# Fitting a minibinder to a TonB C-terminal domain

The surface covered by this binder is a set of beta strands carrying leucine, valine and small polar side chains, bordered by a loop with lysines and a tyrosine. It belongs to a TonB C-terminal domain-containing protein from a Flavobacteriales bacterium. The binder is a helical protein of 68 residues.

Target sequence: MNKLIITLFLIVPLVGLSQSSEELKFDELFTQLDTMPTYVDGEEALLQFFNENSSMKFIKKKKYGSLVSINFIVSKEGKVYEPKVLVSTTKEKGEEVKRLILLTHWEPGIRKGKKVNVSHNLVVNVE

Starting binder: DEKKLIELIIEQLEEFGVSEEIIEELRKRLNDDDADKMVDFIFRTVSKDAKNGELFSFLREFYRFFLQ

Predicted structure:
Amino acid sequence: MNKLIITLFLIVPLVGLSQSSEELKFDELFTQLDTMPTYVDGEEALLQFFNENSSMKFIKKKKYGSLVSINFIVSKEGKVYEPKVLVSTTKEKGEEVKRLILLTHWEPGIRKGKKVNVSHNLVVNVE
Amino acid sequence: DEKKLIELIIEQLEEFGVSEEIIEELRKRLNDDDADKMVDFIFRTVSKDAKNGELFSFLREFYRFFLQ
Repeated sequence: MNKLIITLFLIVPLVGLSQSSEELKFDELFTQLDTMPTYVDGEEALLQFFNENSSMKFIKKKKYGSLVSINFIVSKEGKVYEPKVLVSTTKEKGEEVKRLILLTHWEPGIRKGKKVNVSHNLVVNVE
Repeated sequence: DEKKLIELIIEQLEEFGVSEEIIEELRKRLNDDDADKMVDFIFRTVSKDAKNGELFSFLREFYRFFLQ
């Protein structure tokens, strides 16, 4: 019964994604998480990591021009999977952020006291 | 270009399934409002209709950068 329901739900958008083992729904995920995923040592450490591992310059500011928005899964083990660029002012910057995010490790999200796989979003500014 | 970035955000909102009525209003305002006002309006308007946690997370990250 549960497998059939999950399969039907995933087929409705016709994209055919299998995510039953992760048990996360977007609406339920957002409202039922106790703790969102965080980068170890915080956002400034993330920015430093990007700058140390890229020829591009990542800055703490600022609003416009060269923003990249990226969605990715943070697993319950803190690993990054399935990065997807949602918004990028240039293709090259989006691809670089996608490469970089795969190298990061995160504190996982918590739901009902347990580590869970979570879809997470990040916006970064690339000069 | 601020306007180009806001246009890209609106396109992504369509991909998330935001209602056509909201999208039309956003596009109408694009010519009149500056980028800060557009981001604030997007967040306030779409968050009322946002039942999708991924959509809300997407918007929250932009709001955090634009209106902090």

All structures and binding effects here are computed, with no laboratory measurements behind them. Each round makes replacements in the best binder so far, called the incumbent, and compares the variant with it.

## 1. Glu2Lys + Phe58Tyr

Q: Binder Glu2, in helix 1, touches target Tyr64, while Phe58, in helix 4, rests on target Leu86 and Val87. What do lysine and tyrosine do there?

A: Predicted binding is much weaker, and the variant cannot be placed reliably. The added hydroxyl may suit that nonpolar patch poorly, but the charge reversal could equally be responsible.

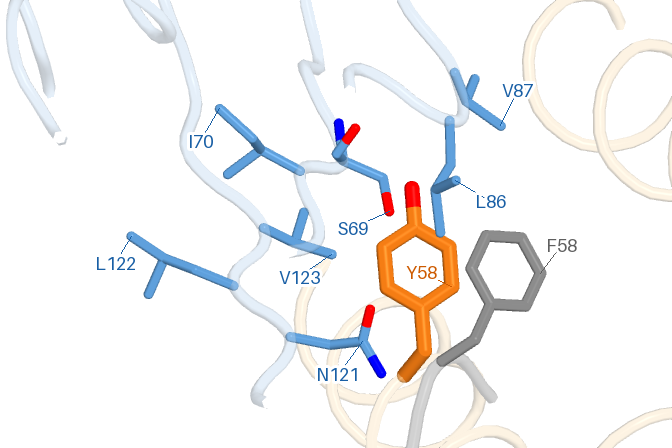
Phe58Tyr overlaid on the incumbent's pose, with the old side chain gray, the new one orange and target residues, including Leu86 and Val87, blue. These views use one predicted model apiece and draw its polar contacts as dashes; the text follows the consensus of the predictions, so the two can differ.

## 2. Ala35Asp

Q: Binder Ala35, in helix 3, lies against target Tyr64. How does aspartate compare?

A: It is expected to hurt, and the binding position becomes uncertain. A carboxylate pressed against an aromatic ring probably loses water without gaining a partner.

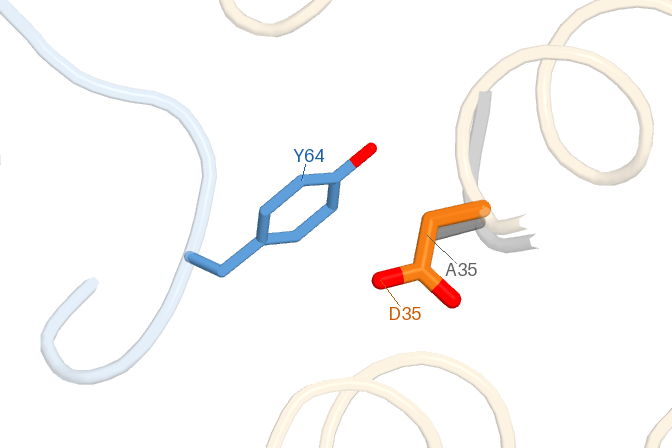
Ala35Asp overlaid on the incumbent's pose beside target Tyr64.

## 3. Glu61Trp

Q: Binder Glu61, in helix 4, contacts target Asn121. What happens with tryptophan?

A: The predicted effect is strongly negative, with no dependable arrangement. The rigid indole may be too bulky to lie along the target strand.

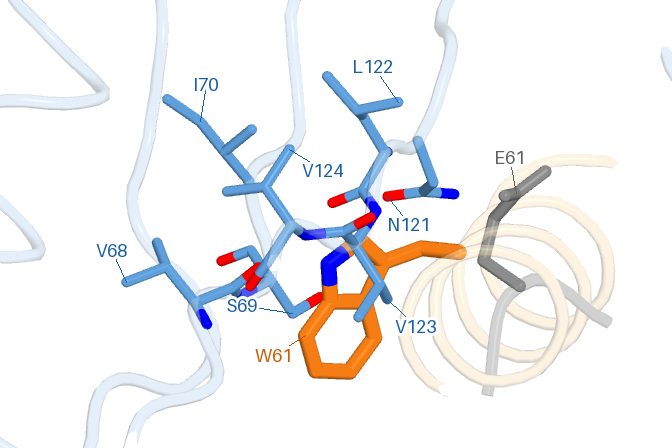
Glu61Trp overlaid on the incumbent's pose near target Asn121, Leu122 and Val123.

## 4. Glu54Trp + Phe62Met

Q: In binder helix 4, Glu54 grazes target Asn71, Ser119 and Asn121, and Phe62 covers target Ser69, Val87 and Val123. How do tryptophan and methionine fare?

A: The pair is predicted to bind far worse, and its placement is unclear. Tryptophan could crowd a polar patch, though its effect cannot be separated from methionine's.

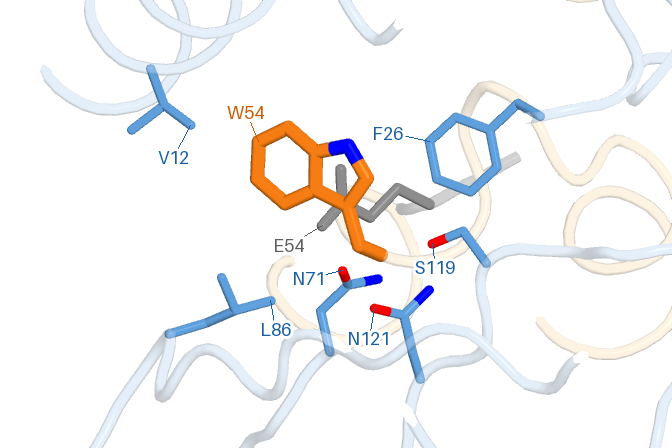
Glu54Trp near target Asn71, Ser119 and Asn121.

## 5. Arg60Met + Phe62Val

Q: Binder Arg60, in helix 4, brushes target Met36. What if it becomes methionine while Phe62, over target Ser69, Val87 and Val123, becomes valine?

A: Predicted binding is about the same, so the incumbent stays. Met60 makes no lasting contact, and Val62 just reaches target Val123. The binder shifts, losing several contacts with target Tyr64 while helix 1 gains others with target Val87 and Thr89. These changes may offset each other.

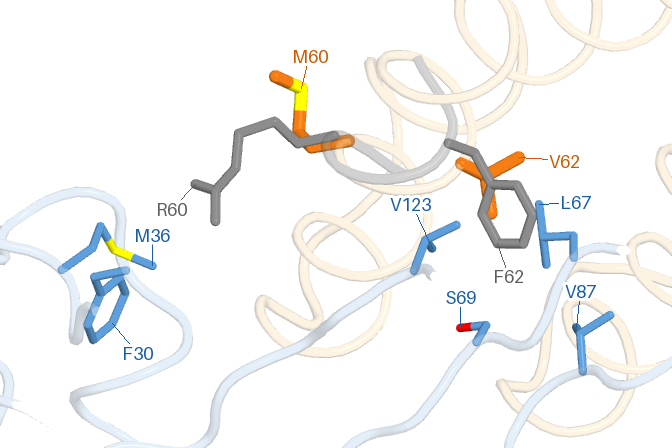
Arg60Met + Phe62Val with target Met36, Ser69, Val87 and Val123.

## 6. Phe16Leu

Q: Binder Phe16, in helix 1, leans on target Leu86. What does leucine do in its place?

A: It is predicted to diminish binding sharply, leaving the fit unresolved. Leucine is also hydrophobic, so the ring's reach or flat shape probably matters.

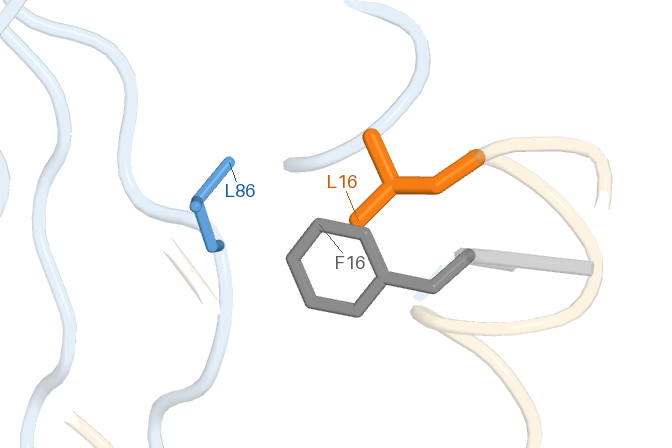
Phe16Leu beside target Leu86.

## 7. Gln12Ala

Q: Binder Gln12, in helix 1, lies across target Leu86 and Val87. What follows from trimming it to alanine?

A: Predicted binding is far weaker, and no trustworthy complex emerges. A methyl group is probably too short to cover those side chains.

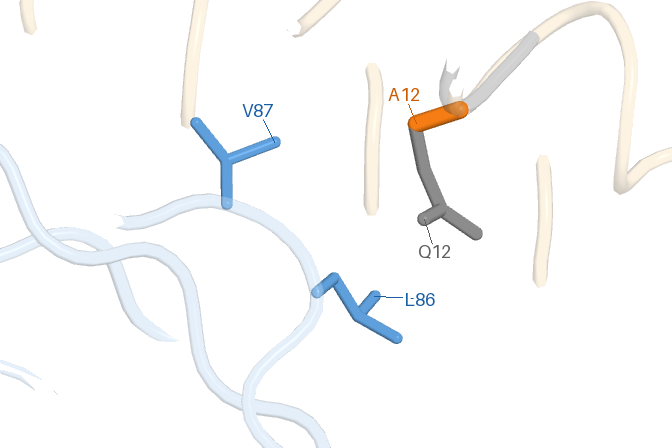
Gln12Ala overlaid on the incumbent's pose with target Leu86 and Val87.

## 8. Asn52Val

Q: Binder Asn52 sits in a loop, with no regular target contact. What is valine's effect?

A: It is expected to hurt badly, and the binder's position is uncertain. Contacts do not explain this; asparagine may allow a backbone turn that branched valine resists.

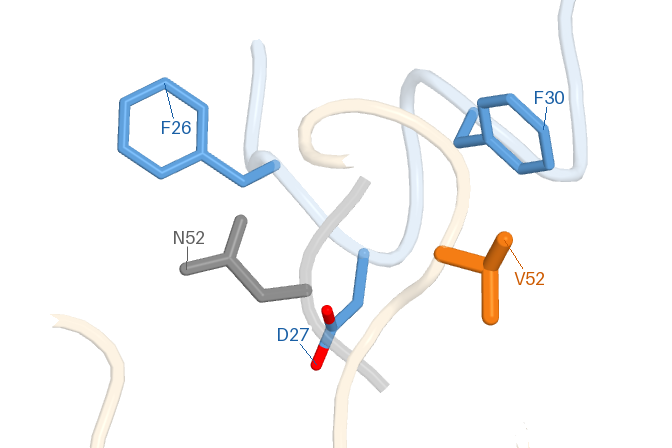
Asn52Val overlaid on the incumbent's pose near target Phe26, Asp27 and Phe30.

## 9. Ile9Met

Q: Binder Ile9, in helix 1, skims target Val87. How does methionine compare?

A: The predicted effect is neutral, and isoleucine stays. Methionine touches the same valine just as lightly, apparently an even exchange of nonpolar side chains.

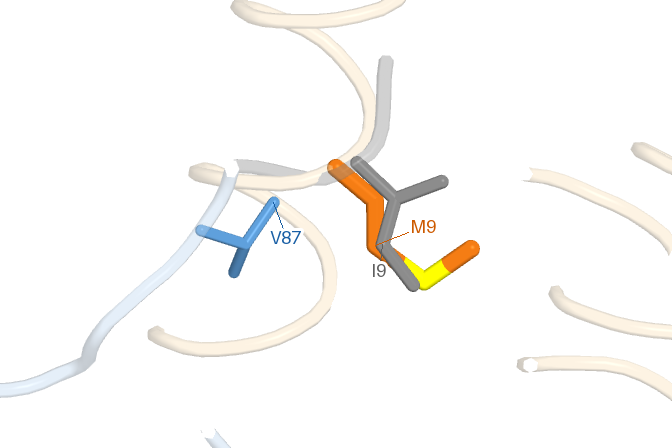
Ile9Met beside target Val87.

## 10. Gln12Phe

Q: What if binder Gln12, against target Leu86 and Val87, becomes phenylalanine?

A: The variant is predicted to bind much worse and has no clear placement. Since alanine also fares poorly, the site may need glutamine's slim, flexible length or its polar tip.

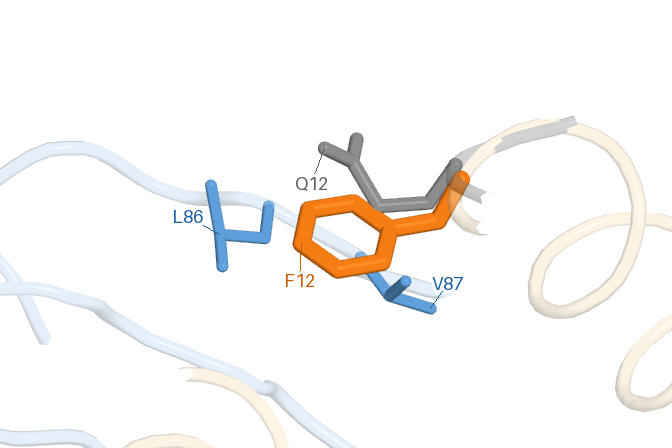
Gln12Phe overlaid on the incumbent's pose with target Leu86 and Val87.

## 11. Arg60Ile

Q: Binder Arg60 makes only glancing contact with target Met36. How does isoleucine do?

A: The predicted effect is negative, with the arrangement in doubt. Methionine was tolerated here alongside Phe62Val, so branching near the helix backbone may matter more than the lost charge.

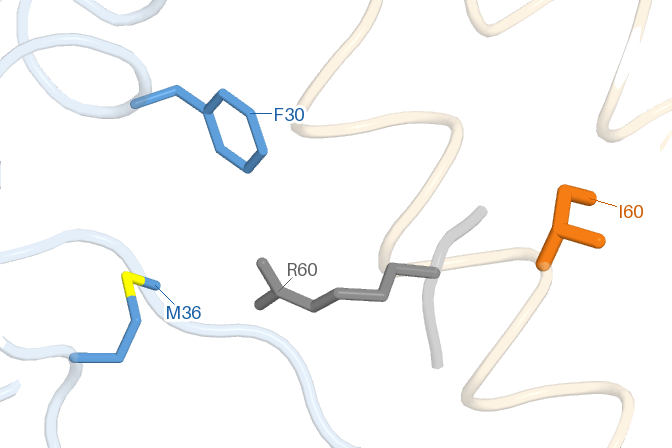
Arg60Ile overlaid on the incumbent's pose near target Phe30 and Met36.

## 12. Gln12Phe + Ala35Phe

Q: Binder Gln12 meets target Leu86 and Val87, and binder Ala35 meets target Tyr64. What if both become phenylalanine?

A: Predicted binding is again much weaker, without a reliable fit. Gln12Phe alone causes a large loss, so little can be learned about Ala35Phe.

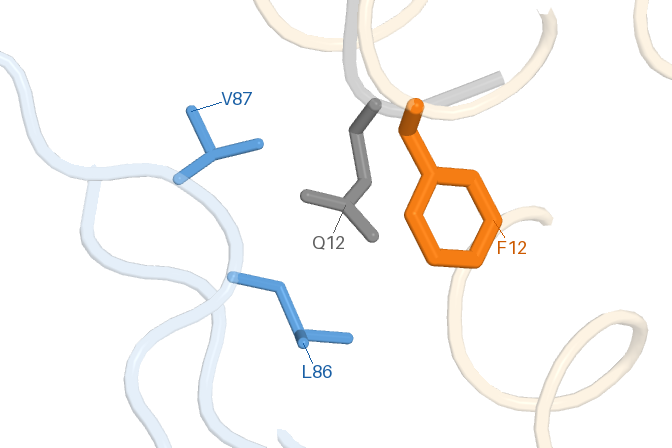
Gln12Phe overlaid on the incumbent's pose beside target Leu86 and Val87.

## 13. Phe56Val

Q: Binder Phe56, in helix 4, has no persistent target contact. What does valine change?

A: Predicted binding is essentially unchanged, and the replacement is not kept. Valine makes no steady contact either, suggesting this position contributes little to the interface.

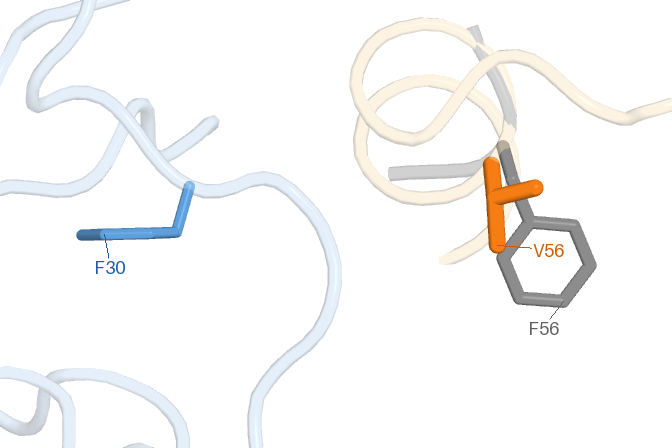
Phe56Val near target Phe30.

## 14. Glu2Asp + Phe65His

Q: Binder Glu2 touches target Tyr64, and Phe65, in helix 4, rests on target Val123. How do aspartate and histidine fare?

A: The pair is predicted to bind better and becomes the incumbent. Asp2 keeps the tyrosine contact. As the binder shifts, His65 touches target Lys61, Lys63, Leu67 and Val123, and forms hydrogen bonds involving the backbone along target Lys61 to Lys63. Binder Phe62 also takes over target Leu67 from binder Phe66. A ring that both packs and hydrogen-bonds plausibly suits this loop, although neither replacement is tested alone.

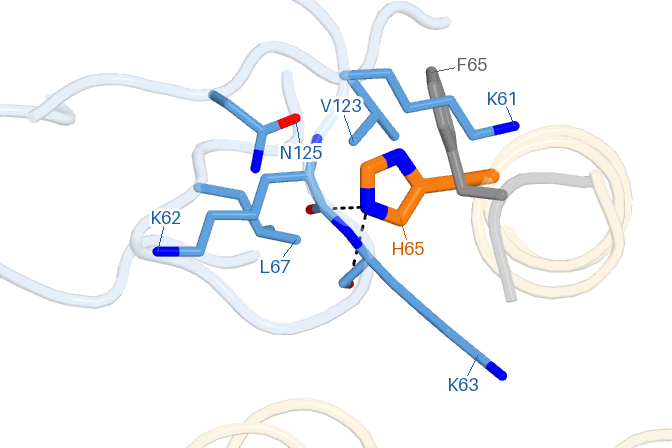
Phe65His, with the old binder overlaid on the new pose, near target Lys61, Lys62, Lys63 and Val123.

## 15. Phe62Leu

Q: Binder Phe62 now covers target Leu67, Ser69, Val87 and Val123. What happens with leucine?

A: The replacement is predicted to boost binding greatly and is carried forward. Leu62 only grazes target Val123, but the binder moves and its Phe58 reaches target Ser69. Less bulk may let helix 4 settle against the strands. Size alone is not a full explanation, since methionine and valine brought no gain, albeit paired with other replacements in the starting binder.

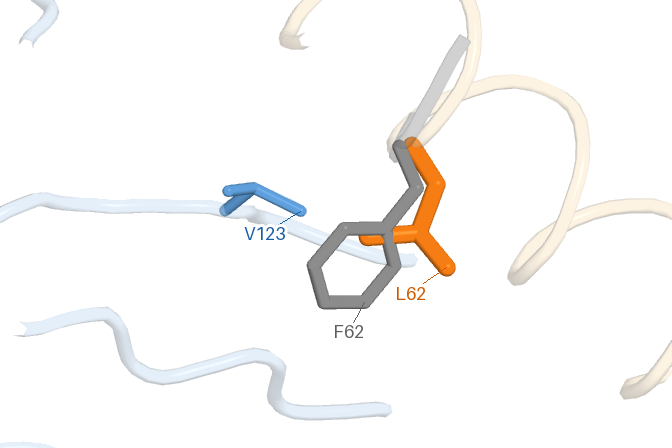
Phe62Leu, with the old binder overlaid on the new pose, beside target Val123.

## 16. Lys48Gln + Glu61Arg

Q: Binder Lys48, in a loop, has no steady target partner, while Glu61 touches target Asn121. What do glutamine and arginine bring?

A: The predicted effect is strongly negative. Gln48 still lacks a partner. Arg61 forms a salt bridge with target Glu43, lies along target Asn121 to Val123, and hydrogen-bonds to the Val123 backbone. However, the binder shifts, separating its Phe58 from target Ser69 and its Arg60 from target Met36. That displacement may outweigh the new bonds, and either replacement could contribute.

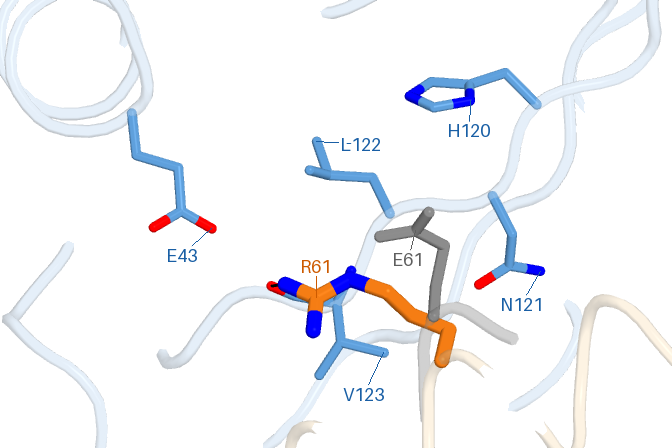
Glu61Arg with target Glu43, Asn121, Leu122 and Val123.

## 17. Arg44Tyr

Q: Binder Arg44, in helix 3, makes no consistent target contact. How does tyrosine compare?

A: The variant is predicted to bind far worse. Tyr44 finds no steady partner either, yet the binder moves, breaking its Glu54 salt bridge to target Lys84 and its Phe58 contact with target Ser69. The effect seems indirect, perhaps through the packing of the binder's own helices.

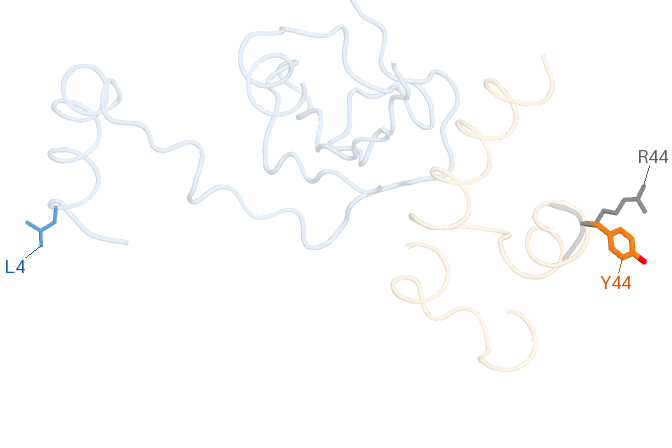
Arg44Tyr with target Leu4.

## 18. Leu5Val

Q: Binder Leu5, in helix 1, nestles against target Tyr64 and Leu67. What does the shorter valine do?

A: Predicted binding is stronger, making this the incumbent. Val5 keeps both partners as the binder shifts. Binder Leu8 meets target Val87, binder Val39 meets target Tyr64, and binder Ser57 hydrogen-bonds to the backbone of target Asn121. In exchange, binder Gln12 leaves target Val87, and binder Asp36 loses its salt bridge to target Lys63 and a backbone hydrogen bond with target Tyr64. The smaller side chain probably permits a snugger overall fit.

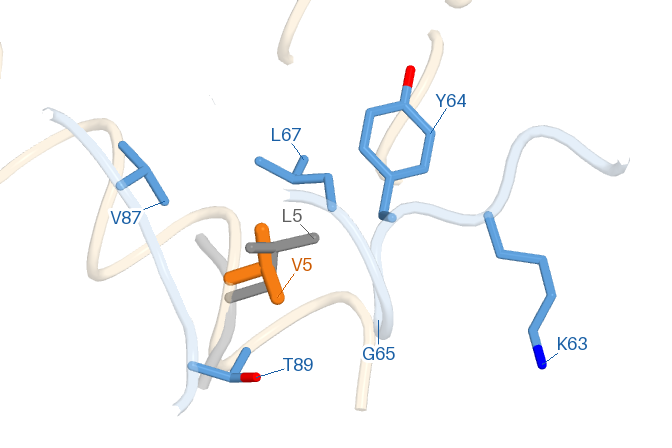
Leu5Val with target Tyr64, Leu67 and Val87.

## 19. Gly53Pro

Q: Binder Gly53, at the start of helix 4, lightly touches target Phe30. What is proline's effect?

A: Predicted binding stays about level, and glycine remains. Pro53 contacts target Thr31, but binder Ser57 loses its hydrogen bond to target Asn121. Proline often fits the start of a helix, and the gain and loss may cancel.

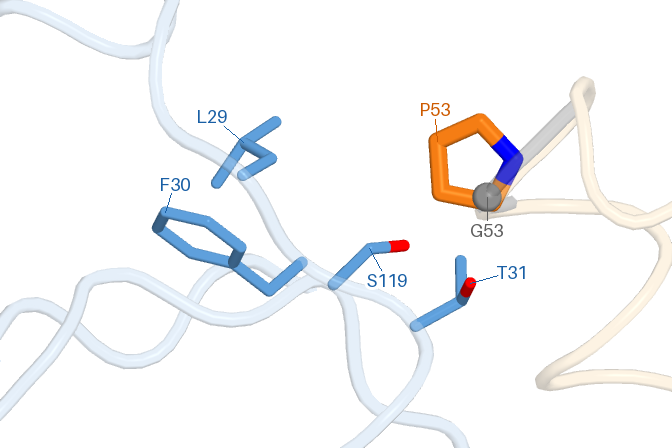
Gly53Pro near target Phe30 and Thr31.

## The resulting design

The best design comes from round 18 and carries Glu2Asp + Leu5Val + Phe62Leu + Phe65His. It is predicted to bind far better than the starting binder, with a confidently modelled interface.

Final binder: DDKKVIELIIEQLEEFGVSEEIIEELRKRLNDDDADKMVDFIFRTVSKDAKNGELFSFLRELYRHFLQ

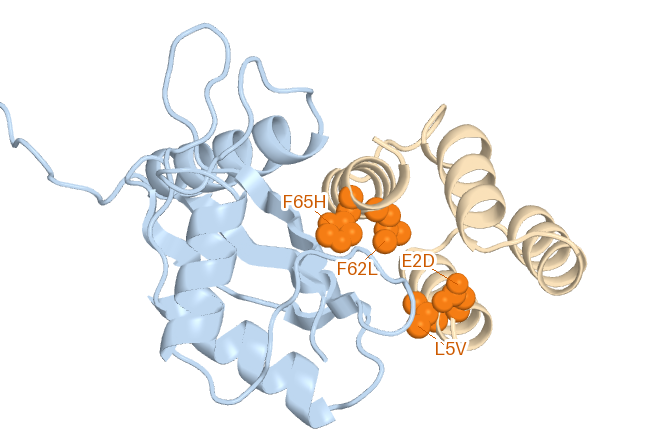
The whole final complex, with the target pale blue, the binder pale orange and side chains that differ from the start as orange spheres.

## What this target wants

The predictions favor close coverage of two patches. At target Leu86 and Val87, binder Leu8, Ile9, Phe16 and Phe58 supply nonpolar surface, and Gln12 outperforms both alanine and phenylalanine. Around target Tyr64 and Leu67, they favor compact Val5 and uncharged Ala35, supported by binder Phe66 and a hydrogen bond from binder Asp36.

Along helix 4, the favored binder has leucine at position 62 and polar groups nearby. Its Ser57 and Glu61 hydrogen-bond to the target backbone at Asn121 and Val123, while its Glu54 and Arg64 pair with target Lys84 and Glu43. Histidine at position 65, introduced together with Asp2, ends up hydrogen-bonding with target Lys62, Val123 and Asn125.

The predictions argue against shrinking binder Phe16 to leucine, or placing aspartate at binder position 35, isoleucine at 60 or tryptophan at 61. They also disfavor Arg44Tyr and Asn52Val, although neither original residue steadily touches the target. Overall, they favor side chains that let the helices sit well together on this surface over those that merely add contacts of their own.